Substitutions in a nanobody against an Enterococcus nuclear transport factor 2 family protein

The target, a nuclear transport factor 2 family protein from an unclassified Enterococcus, or possibly one domain of it: MKKSEETMVLMAYRNHYRWMIEADIEKLEQSLAPTFFLQHMSGLKQEKAVWLAEIASGGMNYLASHEDWVDTKIEGEKAELVGRNKVEAIIHENQGTWRLQLKMSFEKINGQWIILQAIASMY

The starting binder, a 116-residue nanobody: QVQLVESGGGLVQPGGRLRLSCAASGFKGVILEMQWYRQSPGTERELVAAIRLDDGETDYGDSVKGRFTISRDNAKTTVYLEMNSLKPEDTATYYCSALTYYLDYWGRGTQVTVSS

Predicted complex (target, then binder):
Amino acid sequence: MKKSEETMVLMAYRNHYRWMIEADIEKLEQSLAPTFFLQHMSGLKQEKAVWLAEIASGGMNYLASHEDWVDTKIEGEKAELVGRNKVEAIIHENQGTWRLQLKMSFEKINGQWIILQAIASMY
Amino acid sequence: QVQLVESGGGLVQPGGRLRLSCAASGFKGVILEMQWYRQSPGTERELVAAIRLDDGETDYGDSVKGRFTISRDNAKTTVYLEMNSLKPEDTATYYCSALTYYLDYWGRGTQVTVSS
């Protein structure tokens, strides 16, 4: 069965959550642009290397995720995605479950959909 | 365990006043801002007031400006919402939230009903 570009972007999103929970730093690193940042709810932009180090150390410890809703828009080799997941995590020793919306930009590079940035908000 | 506990809600007549409190406990790290939101059935949550915990700077939703005042205690662990000149349209569940660098935290809410 052939996968559409939409399916590939959705898989990239779902793999992102999987690797966050697994703390698979190598897979996360390979899926993110060198200039990637995660913008947190306060507006703090956390650069790629800093965010990955926080996951590796357990400072950002993602425990579980349940996908509620996801939508994509694809234009050529660029994609925009909005995903809504209930995420259980321990963030700097504070445990909680959040209704987390991620707004993600992607670019297709060498046949792979690479995440350029993620912007977090609450839904 | 992070907890935000609202109190002070109730039933009040139009033109009345109430004072809501929100006590924060169990945080590890820095709270940047504390906020009051409200929500009526069938509507989206609406920002009512916010206060920055470092310098005390405040902000208000247009519908409550001049009638509501947000403040904090000296220990920065409790915030208050003084609500004056209450109107029926102020009827809602009022939620306290705490914004950190990474995520926000929410209380369970307290009901305010403004009715004759």

The site comprises the target's strand residues His40, Leu44, Met60, Ile91, Asn94, Trp98 and Met122, and its loop residues Met41, Ser42, His92 and Glu93. The nanobody meets it mainly through CDR3, with help from CDR1 and the framework. All structures and binding changes here are computed predictions, not laboratory observations.

Numbering runs sequentially along each chain, without an antibody scheme, and residues belong to the binder unless marked as the target's. Each trial alters the template, the best design so far.

Trial 1. Q: What is the call on Lys28 to Gln with Asp104 to Tyr: keep, cut or indifferent? A: Keep; predicted binding improves, and both enter the template. In CDR1, Gln28 retains the backbone hydrogen bond to target Asn94 but has less contact with target Glu93. In CDR3, Tyr104 preserves the backbone hydrogen bond to target Trp98 and adds packing against target Met41 and Met122. An aromatic ring plausibly suits those methionines better than a carboxylate, though neither substitution is tested alone.

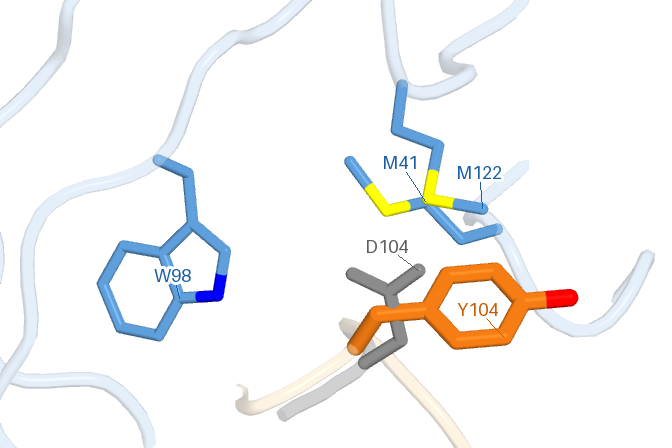
Asp104 to Tyr beside target Met41, Trp98 and Met122, with the old side chain gray, the new one orange and target residues blue. Dashes in these pictures mark polar contacts in a single prediction; only those that persist from model to model count as bonds in the text.

Trial 2. Q: Is Tyr101 to Pro with Leu103 to Gly a gain, a loss or a wash? A: A predicted gain, and both CDR3 substitutions carry forward. Pro101 keeps the backbone hydrogen bond to target Ser42, while Tyr102 takes over the contact with target Leu44. Gly103 gives up most of leucine's packing on target Met41, Ile91 and Trp98. Leu99 and Tyr102 also lose contacts with target Met41, but Tyr105 gains a hydrogen bond to the target's Asn94 backbone. With so much surrendered, the benefit may lie in loop shape: proline restricts the backbone, and glycine permits unusual turns.

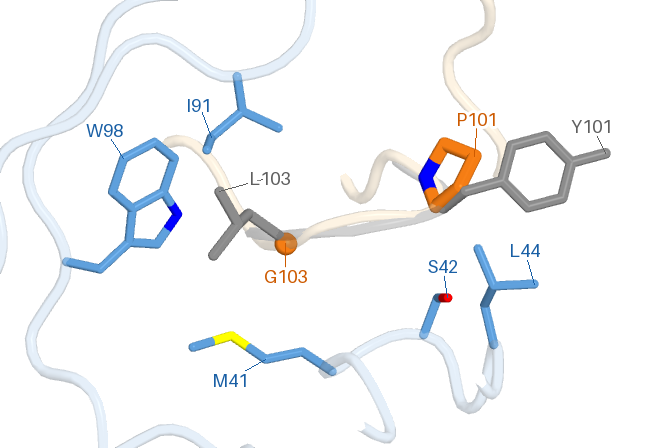
Tyr101 to Pro and Leu103 to Gly, with target Met41, Ser42, Leu44, Ile91 and Trp98.

Trial 3. Q: Would you expect Phe27 to Leu with Gly29 to Asp to help the binder engage the target? A: No, the pair should hinder engagement severely, so the template stays. In its CDR1, Phe27 only grazes target Asn94 and Gly29 makes no lasting contact. The variant has no reliable modelled pose, and such sparse contacts cannot explain why.

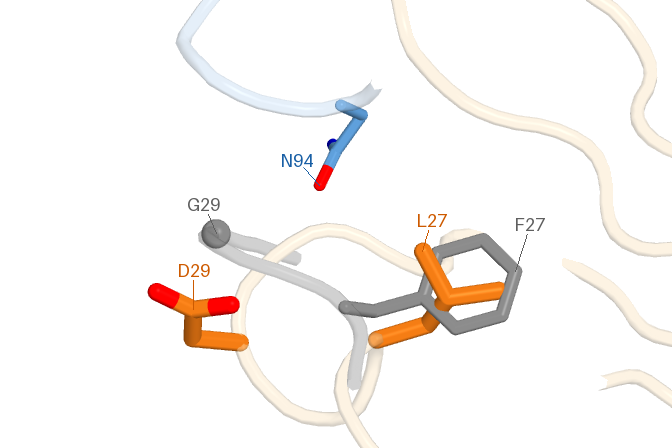
Phe27 to Leu and Gly29 to Asp near target Asn94, overlaid on the template's pose.

Trial 4. Q: Is a variant with Phe27 to Leu and Asp55 to Ser likely to gain or lose affinity? A: It is predicted to lose a great deal, and is dropped. The binder adopts a different pose, with Leu27 brushing target Ala120 where Phe27 brushed target Asn94. Position 55, in CDR2, has no steady contact either way. Leu27 is common to this loss and the previous one, which makes it a suspect.

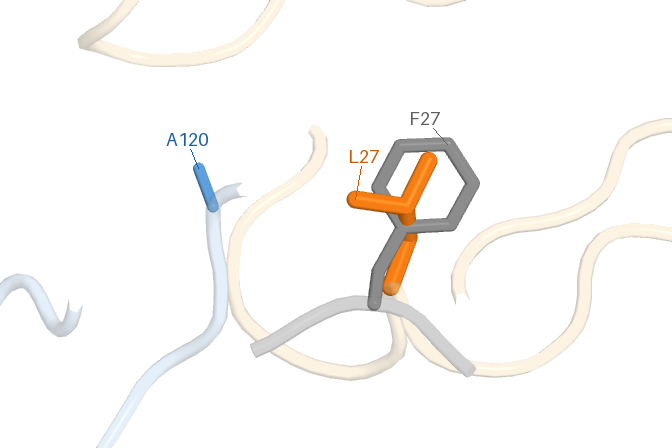
Phe27 to Leu near target Ala120, with the template laid onto the variant's pose.

Trial 5. Q: Does the binder bind better with Gly29 to Asp and Leu53 to Met? A: No, predicted binding is about the same, and the template is unchanged. Asp29 now rests against target His92 and hydrogen-bonds to it, a natural pairing of carboxylate and imidazole. However, Tyr102 loses its own bond to that histidine, and Gln28 its backbone bond to target Asn94, so the changes may cancel. Position 53, in CDR2, stays out of steady contact.

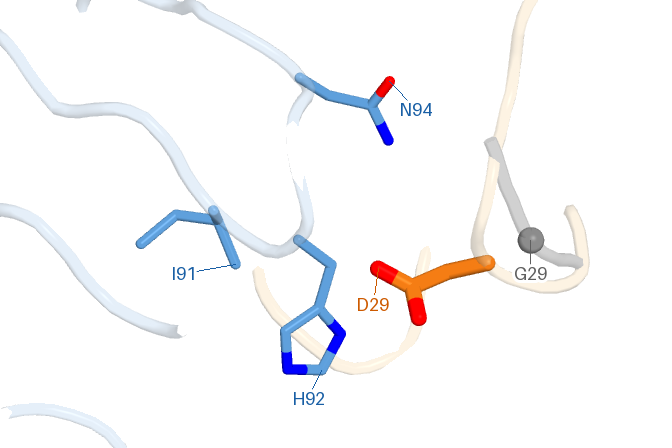
Gly29 to Asp, with target Ile91, His92 and Asn94.

Trial 6. Q: Which binds more strongly, the template or a variant with Phe27 to Leu and Leu53 to Met? A: The template, by a wide predicted margin, so it stays. The variant cannot be placed with confidence. Since Met53 is tolerated in trial 5, suspicion again falls on Leu27. Phe27 hardly meets the target, so its ring may instead support this version of CDR1.

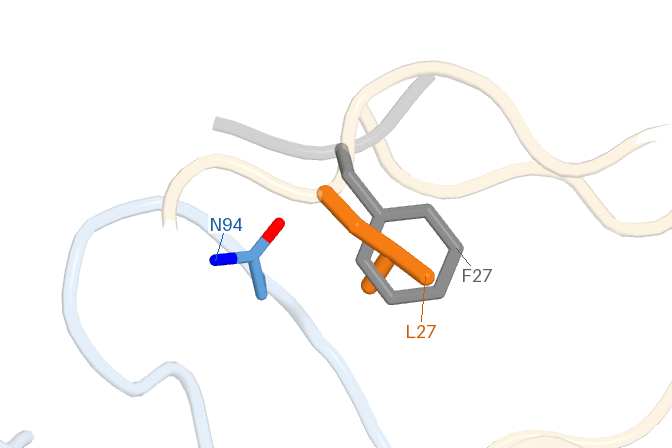
Phe27 to Leu beside target Asn94.

Trial 7. Q: Should we keep, cut or shrug at Leu32 to Tyr with Leu99 to Asn? A: Cut; predicted binding worsens sharply, with no dependable pose. In the template, Leu32 of CDR1 skims target Ser42 and Leu99 of CDR3 lies against it. A bulky ring could crowd this spot, or a polar amide could weaken its packing; the trial cannot separate the two.

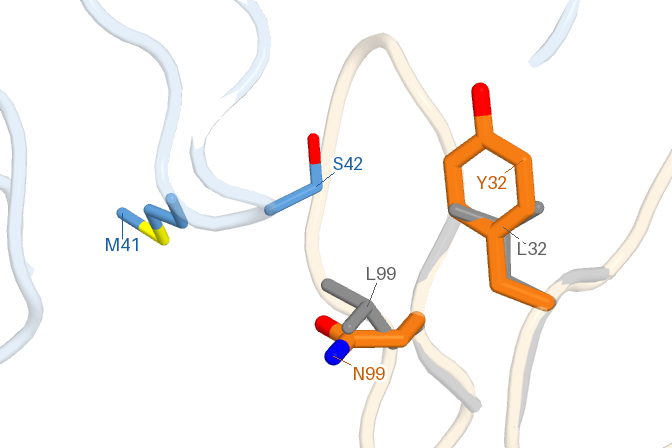
Leu32 to Tyr and Leu99 to Asn near target Met41 and Ser42, overlaid on the template's pose.

Trial 8. Q: A quick check on Pro101 to Arg with Gly103 to Tyr: gain, loss or wash? A: A predicted loss, and neither is kept. Arg101 retains the backbone bond to target Ser42 and reaches target Leu44. Tyr103 packs against target Met41, Ile91 and Trp98, and Tyr102 recovers its backbone bond with target Met41. The added contacts do not explain the result, which, like trial 2, suggests that the loop benefits from the proline and glycine pair.

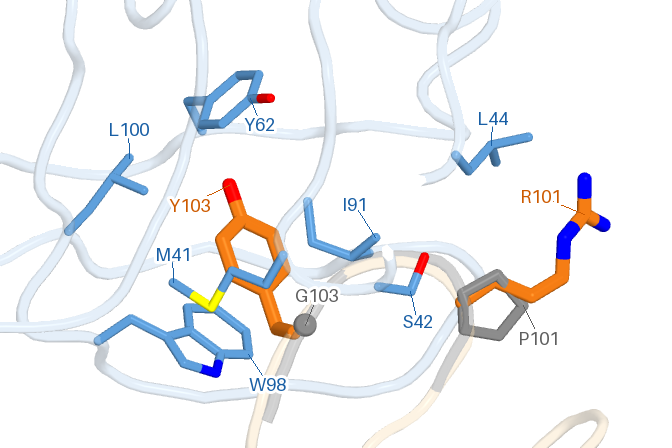
Pro101 to Arg and Gly103 to Tyr, with target residues including Met41, Ser42, Leu44, Ile91 and Trp98.

Trial 9. Q: Should Phe27 to Leu with Tyr102 to Arg help engagement? A: No, it is expected to hinder it badly, and both are discarded. No convincing pose emerges. The template's Tyr102 nestles among target His40, Leu44, Met60, Ile91 and His92, hydrogen-bonding to the last. Charged arginine seems a poor match for that largely nonpolar patch, but Leu27 could account for the loss by itself.

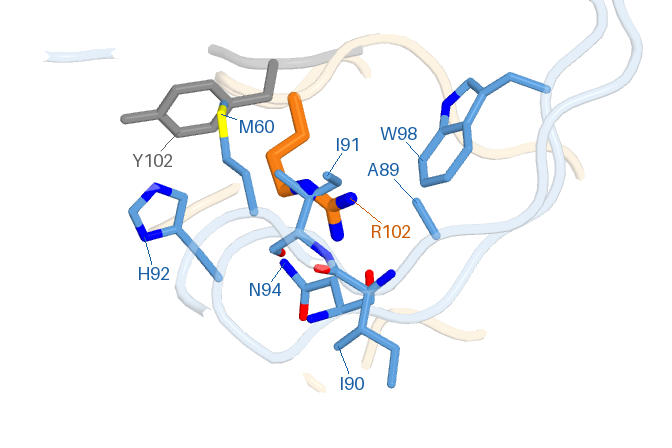
Tyr102 to Arg near target Met60, Ile91 and His92, overlaid on the template's pose.

Trial 10. Q: Is affinity likely to rise or fall with Phe27 to Leu, Gly29 to Asp and Leu53 to Met? A: It is predicted to fall steeply, and the template stands. The pose is too uncertain to assign contacts. This variant differs from the neutral one of trial 5 only by Leu27, which isolates that substitution as harmful in this setting.

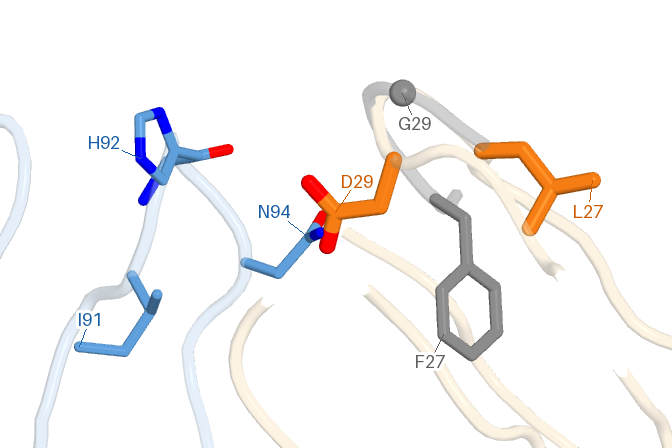
Phe27 to Leu and Gly29 to Asp near target Ile91, His92 and Asn94, overlaid on the template's pose.

Trial 11. Q: Is binding better with Tyr102 to Trp and Tyr105 to Gln? A: No, it is predicted to be far worse, without a trustworthy pose, and neither is adopted. Tryptophan may be too large for the patch Tyr102 fills. Glutamine removes the ring that Tyr105 lays against target Asn94, Gly96 and Trp98. Either change could be responsible.

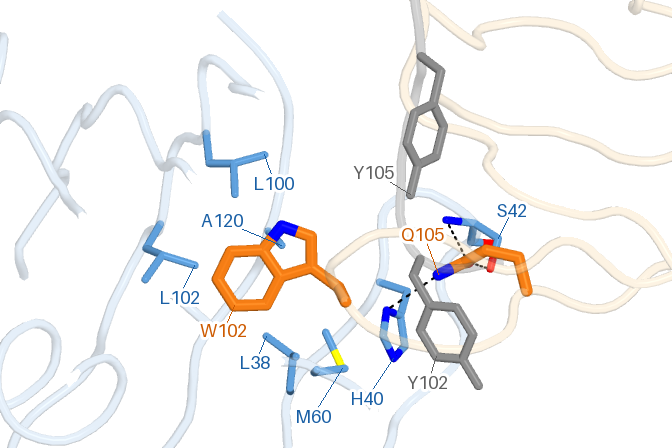
Tyr102 to Trp and Tyr105 to Gln, with target residues including Leu38, His40, Ser42 and Met60.

Trial 12. Q: How does Phe27 to Leu with Gly29 to Asp and Glu57 to Ser rank against the template? A: The template is predicted to bind much more strongly, and remains. Glu57, in CDR2, has no steady contact with the target. Removing its charge does not rescue the pair from trial 3, and the pose is again unresolved.

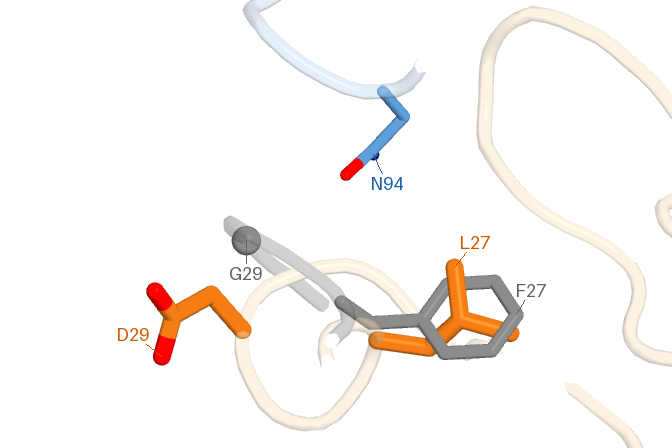
Phe27 to Leu and Gly29 to Asp beside target Asn94, overlaid on the template's pose.

Trial 13. Q: What is the call on Phe27 to Leu, Gly29 to Asp and Val30 to Pro: keep, cut or indifferent? A: Keep; predicted binding improves, and all three join the template. Leu27 now packs against target Asn94, to which Gly26 gains a backbone hydrogen bond. Gln28 and Asp29 both lean on target His92, and Asp29 hydrogen-bonds to it in place of Tyr102. Pro30 makes no steady contact, yet it is the only difference from trial 3. It probably holds CDR1 in a shape that lets Leu27 and Asp29 contribute.

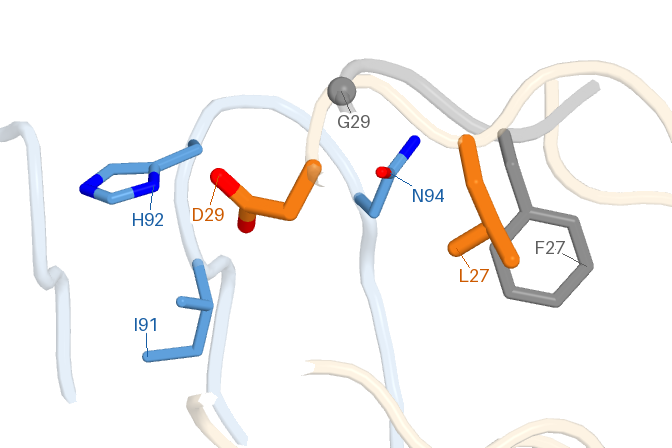
Phe27 to Leu and Gly29 to Asp, with target Ile91, His92 and Asn94.

Trial 14. Q: Gain, loss or wash for Leu99 to Phe with Gly103 to Phe? A: A large predicted loss, so both are left behind. The template's Leu99 sits against target Ser42, while Gly103 just skirts target Met41 and Trp98. The variant has no credible pose. Two added rings may crowd or reshape CDR3, although the starting design does accommodate leucine at 103.

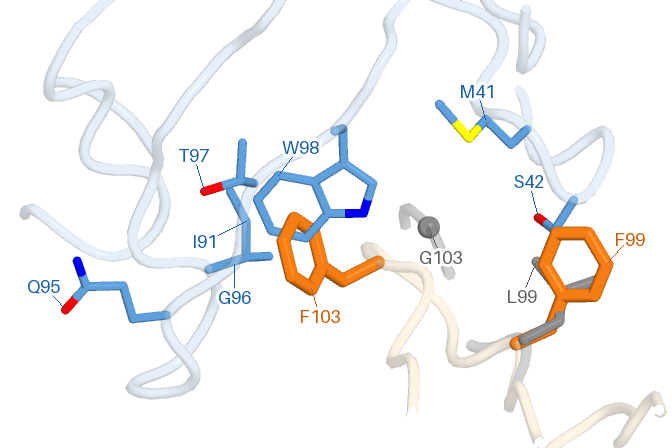
Leu99 to Phe and Gly103 to Phe near target Met41, Ser42, Ile91 and Trp98, overlaid on the template's pose.

Trial 15. Q: Would Leu27 to Asn with Leu99 to Met help the binder engage? A: No, the model expects weaker engagement, and the template holds. Met99 meets target Ser42 as leucine does, but Asn27 scarcely reaches target Asn94. Gly26 and Gln28 lose their backbone bonds to that residue, and Trp106 leaves target Met122. New hydrogen bonds from framework Gln1 and Val2, and packing of Tyr104 on target Trp98, apparently fail to compensate. A polar residue at 27 may loosen CDR1, though Met99 is not cleared.

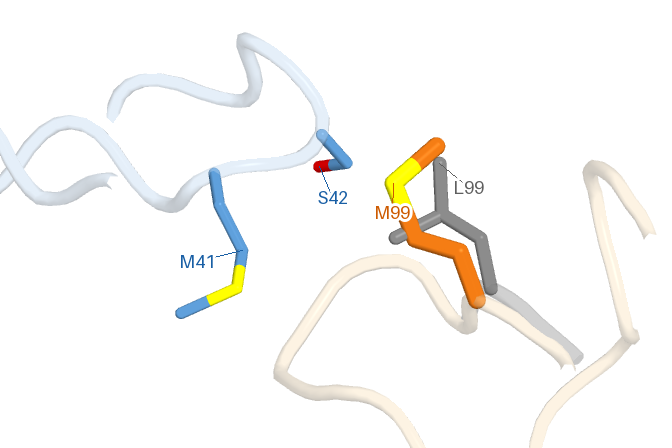
Leu99 to Met beside target Met41 and Ser42.

Trial 16. Q: Are Leu27 to Pro, Tyr104 to Phe and Tyr105 to Arg together likely to raise or lower affinity? A: They are predicted to lower it greatly, and none is retained. With no firm pose, the causes are conjectural. Proline could distort CDR1 beside target Asn94, and arginine replaces the ring lying on target Asn94 and Trp98. Phe104, which removes only a hydroxyl, is chemically the mildest change.

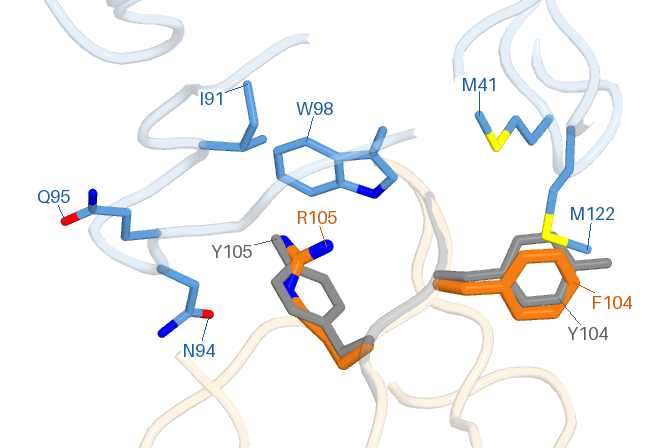
Tyr104 to Phe and Tyr105 to Arg near target Met41, Asn94, Trp98 and Met122, overlaid on the template's pose.

Trial 17. Q: Does the binder do better with Gly26 to Phe, Gln28 to Ala and Leu99 to Phe? A: No, predicted binding is much worse, and the template is kept. The model finds no settled pose. Gly26 and Gln28 both make backbone bonds to target Asn94; phenylalanine may disturb that geometry, and alanine shortens the side chain touching target His92. Phe99, beside target Ser42, also features in the loss of trial 14, but is never isolated.

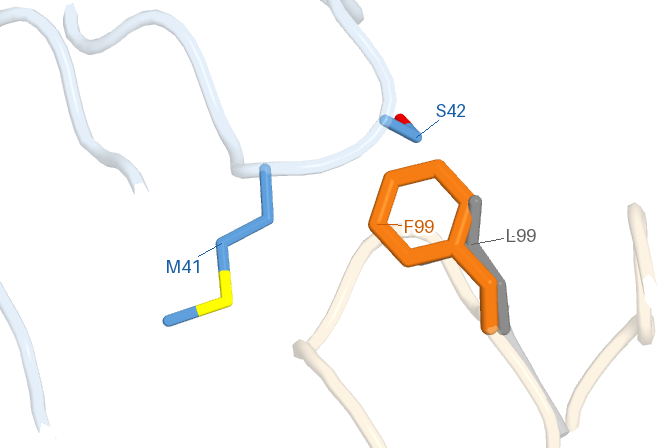
Leu99 to Phe near target Met41 and Ser42, overlaid on the template's pose.

Trial 18. Q: Which is stronger, the template or a variant with Asp29 to Leu and Tyr104 to Phe? A: The template is predicted to be far stronger, and stays. Phe104 reproduces tyrosine's contacts with target Met41, Met122 and Trp98. Leu29 packs against target His92 and Asn94 but cannot hydrogen-bond through its side chain. Gly26 also loses its bond to target Asn94, and Gln28 and Tyr102 lose packing on target His92 and Met60, respectively. The contacts point toward position 29, without excluding a role for the missing hydroxyl.

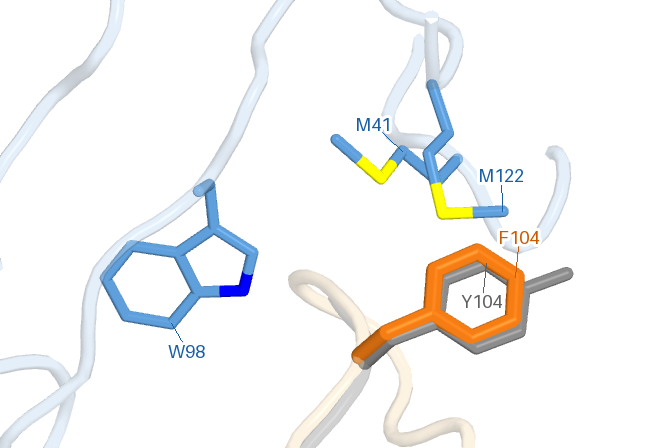
Tyr104 to Phe, with target Met41, Trp98 and Met122.

The best design overall comes from trial 13. It has a confidently modelled interface and is predicted to bind far better than the start, with Leu27, Gln28, Asp29, Pro30, Pro101, Gly103 and Tyr104 as its new residues.

Its sequence is: QVQLVESGGGLVQPGGRLRLSCAASGLQDPILEMQWYRQSPGTERELVAAIRLDDGETDYGDSVKGRFTISRDNAKTTVYLEMNSLKPEDTATYYCSALTPYGYYWGRGTQVTVSS

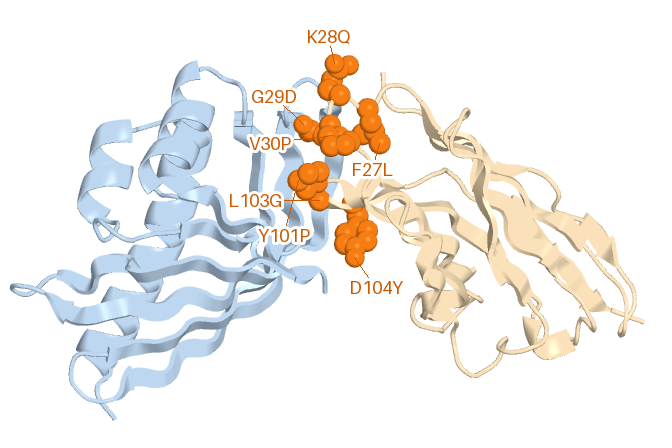
The whole final complex, with the target pale blue, the binder pale orange and side chains that differ from the start as orange spheres.

For this target, the predictions favor an aromatic CDR3: Tyr102 among target His40, Leu44, Met60, Ile91 and His92; Tyr104 across target Met41 and Met122; and Tyr105 on target Asn94 and Trp98. They favor a moderately sized Leu99 beside target Ser42, with Pro101 and Gly103 apparently shaping the loop. Framework Val2 touches target Asn94, while Tyr37 and Trp106 meet target Met122.

In CDR1, they favor backbone bonds from Gly26 and Gln28 to target Asn94, a hydrogen-bonding Asp29 at target His92, and nonpolar Leu27 provided Pro30 accompanies it. They disfavor Leu27 without that proline and, less certainly because the substitutions come in groups, rings at 99 or 103, leucine at 29, and replacement of Tyr102 or Tyr105. Extra contacts alone do not guarantee better predicted binding here; the shape of the loops seems to matter too.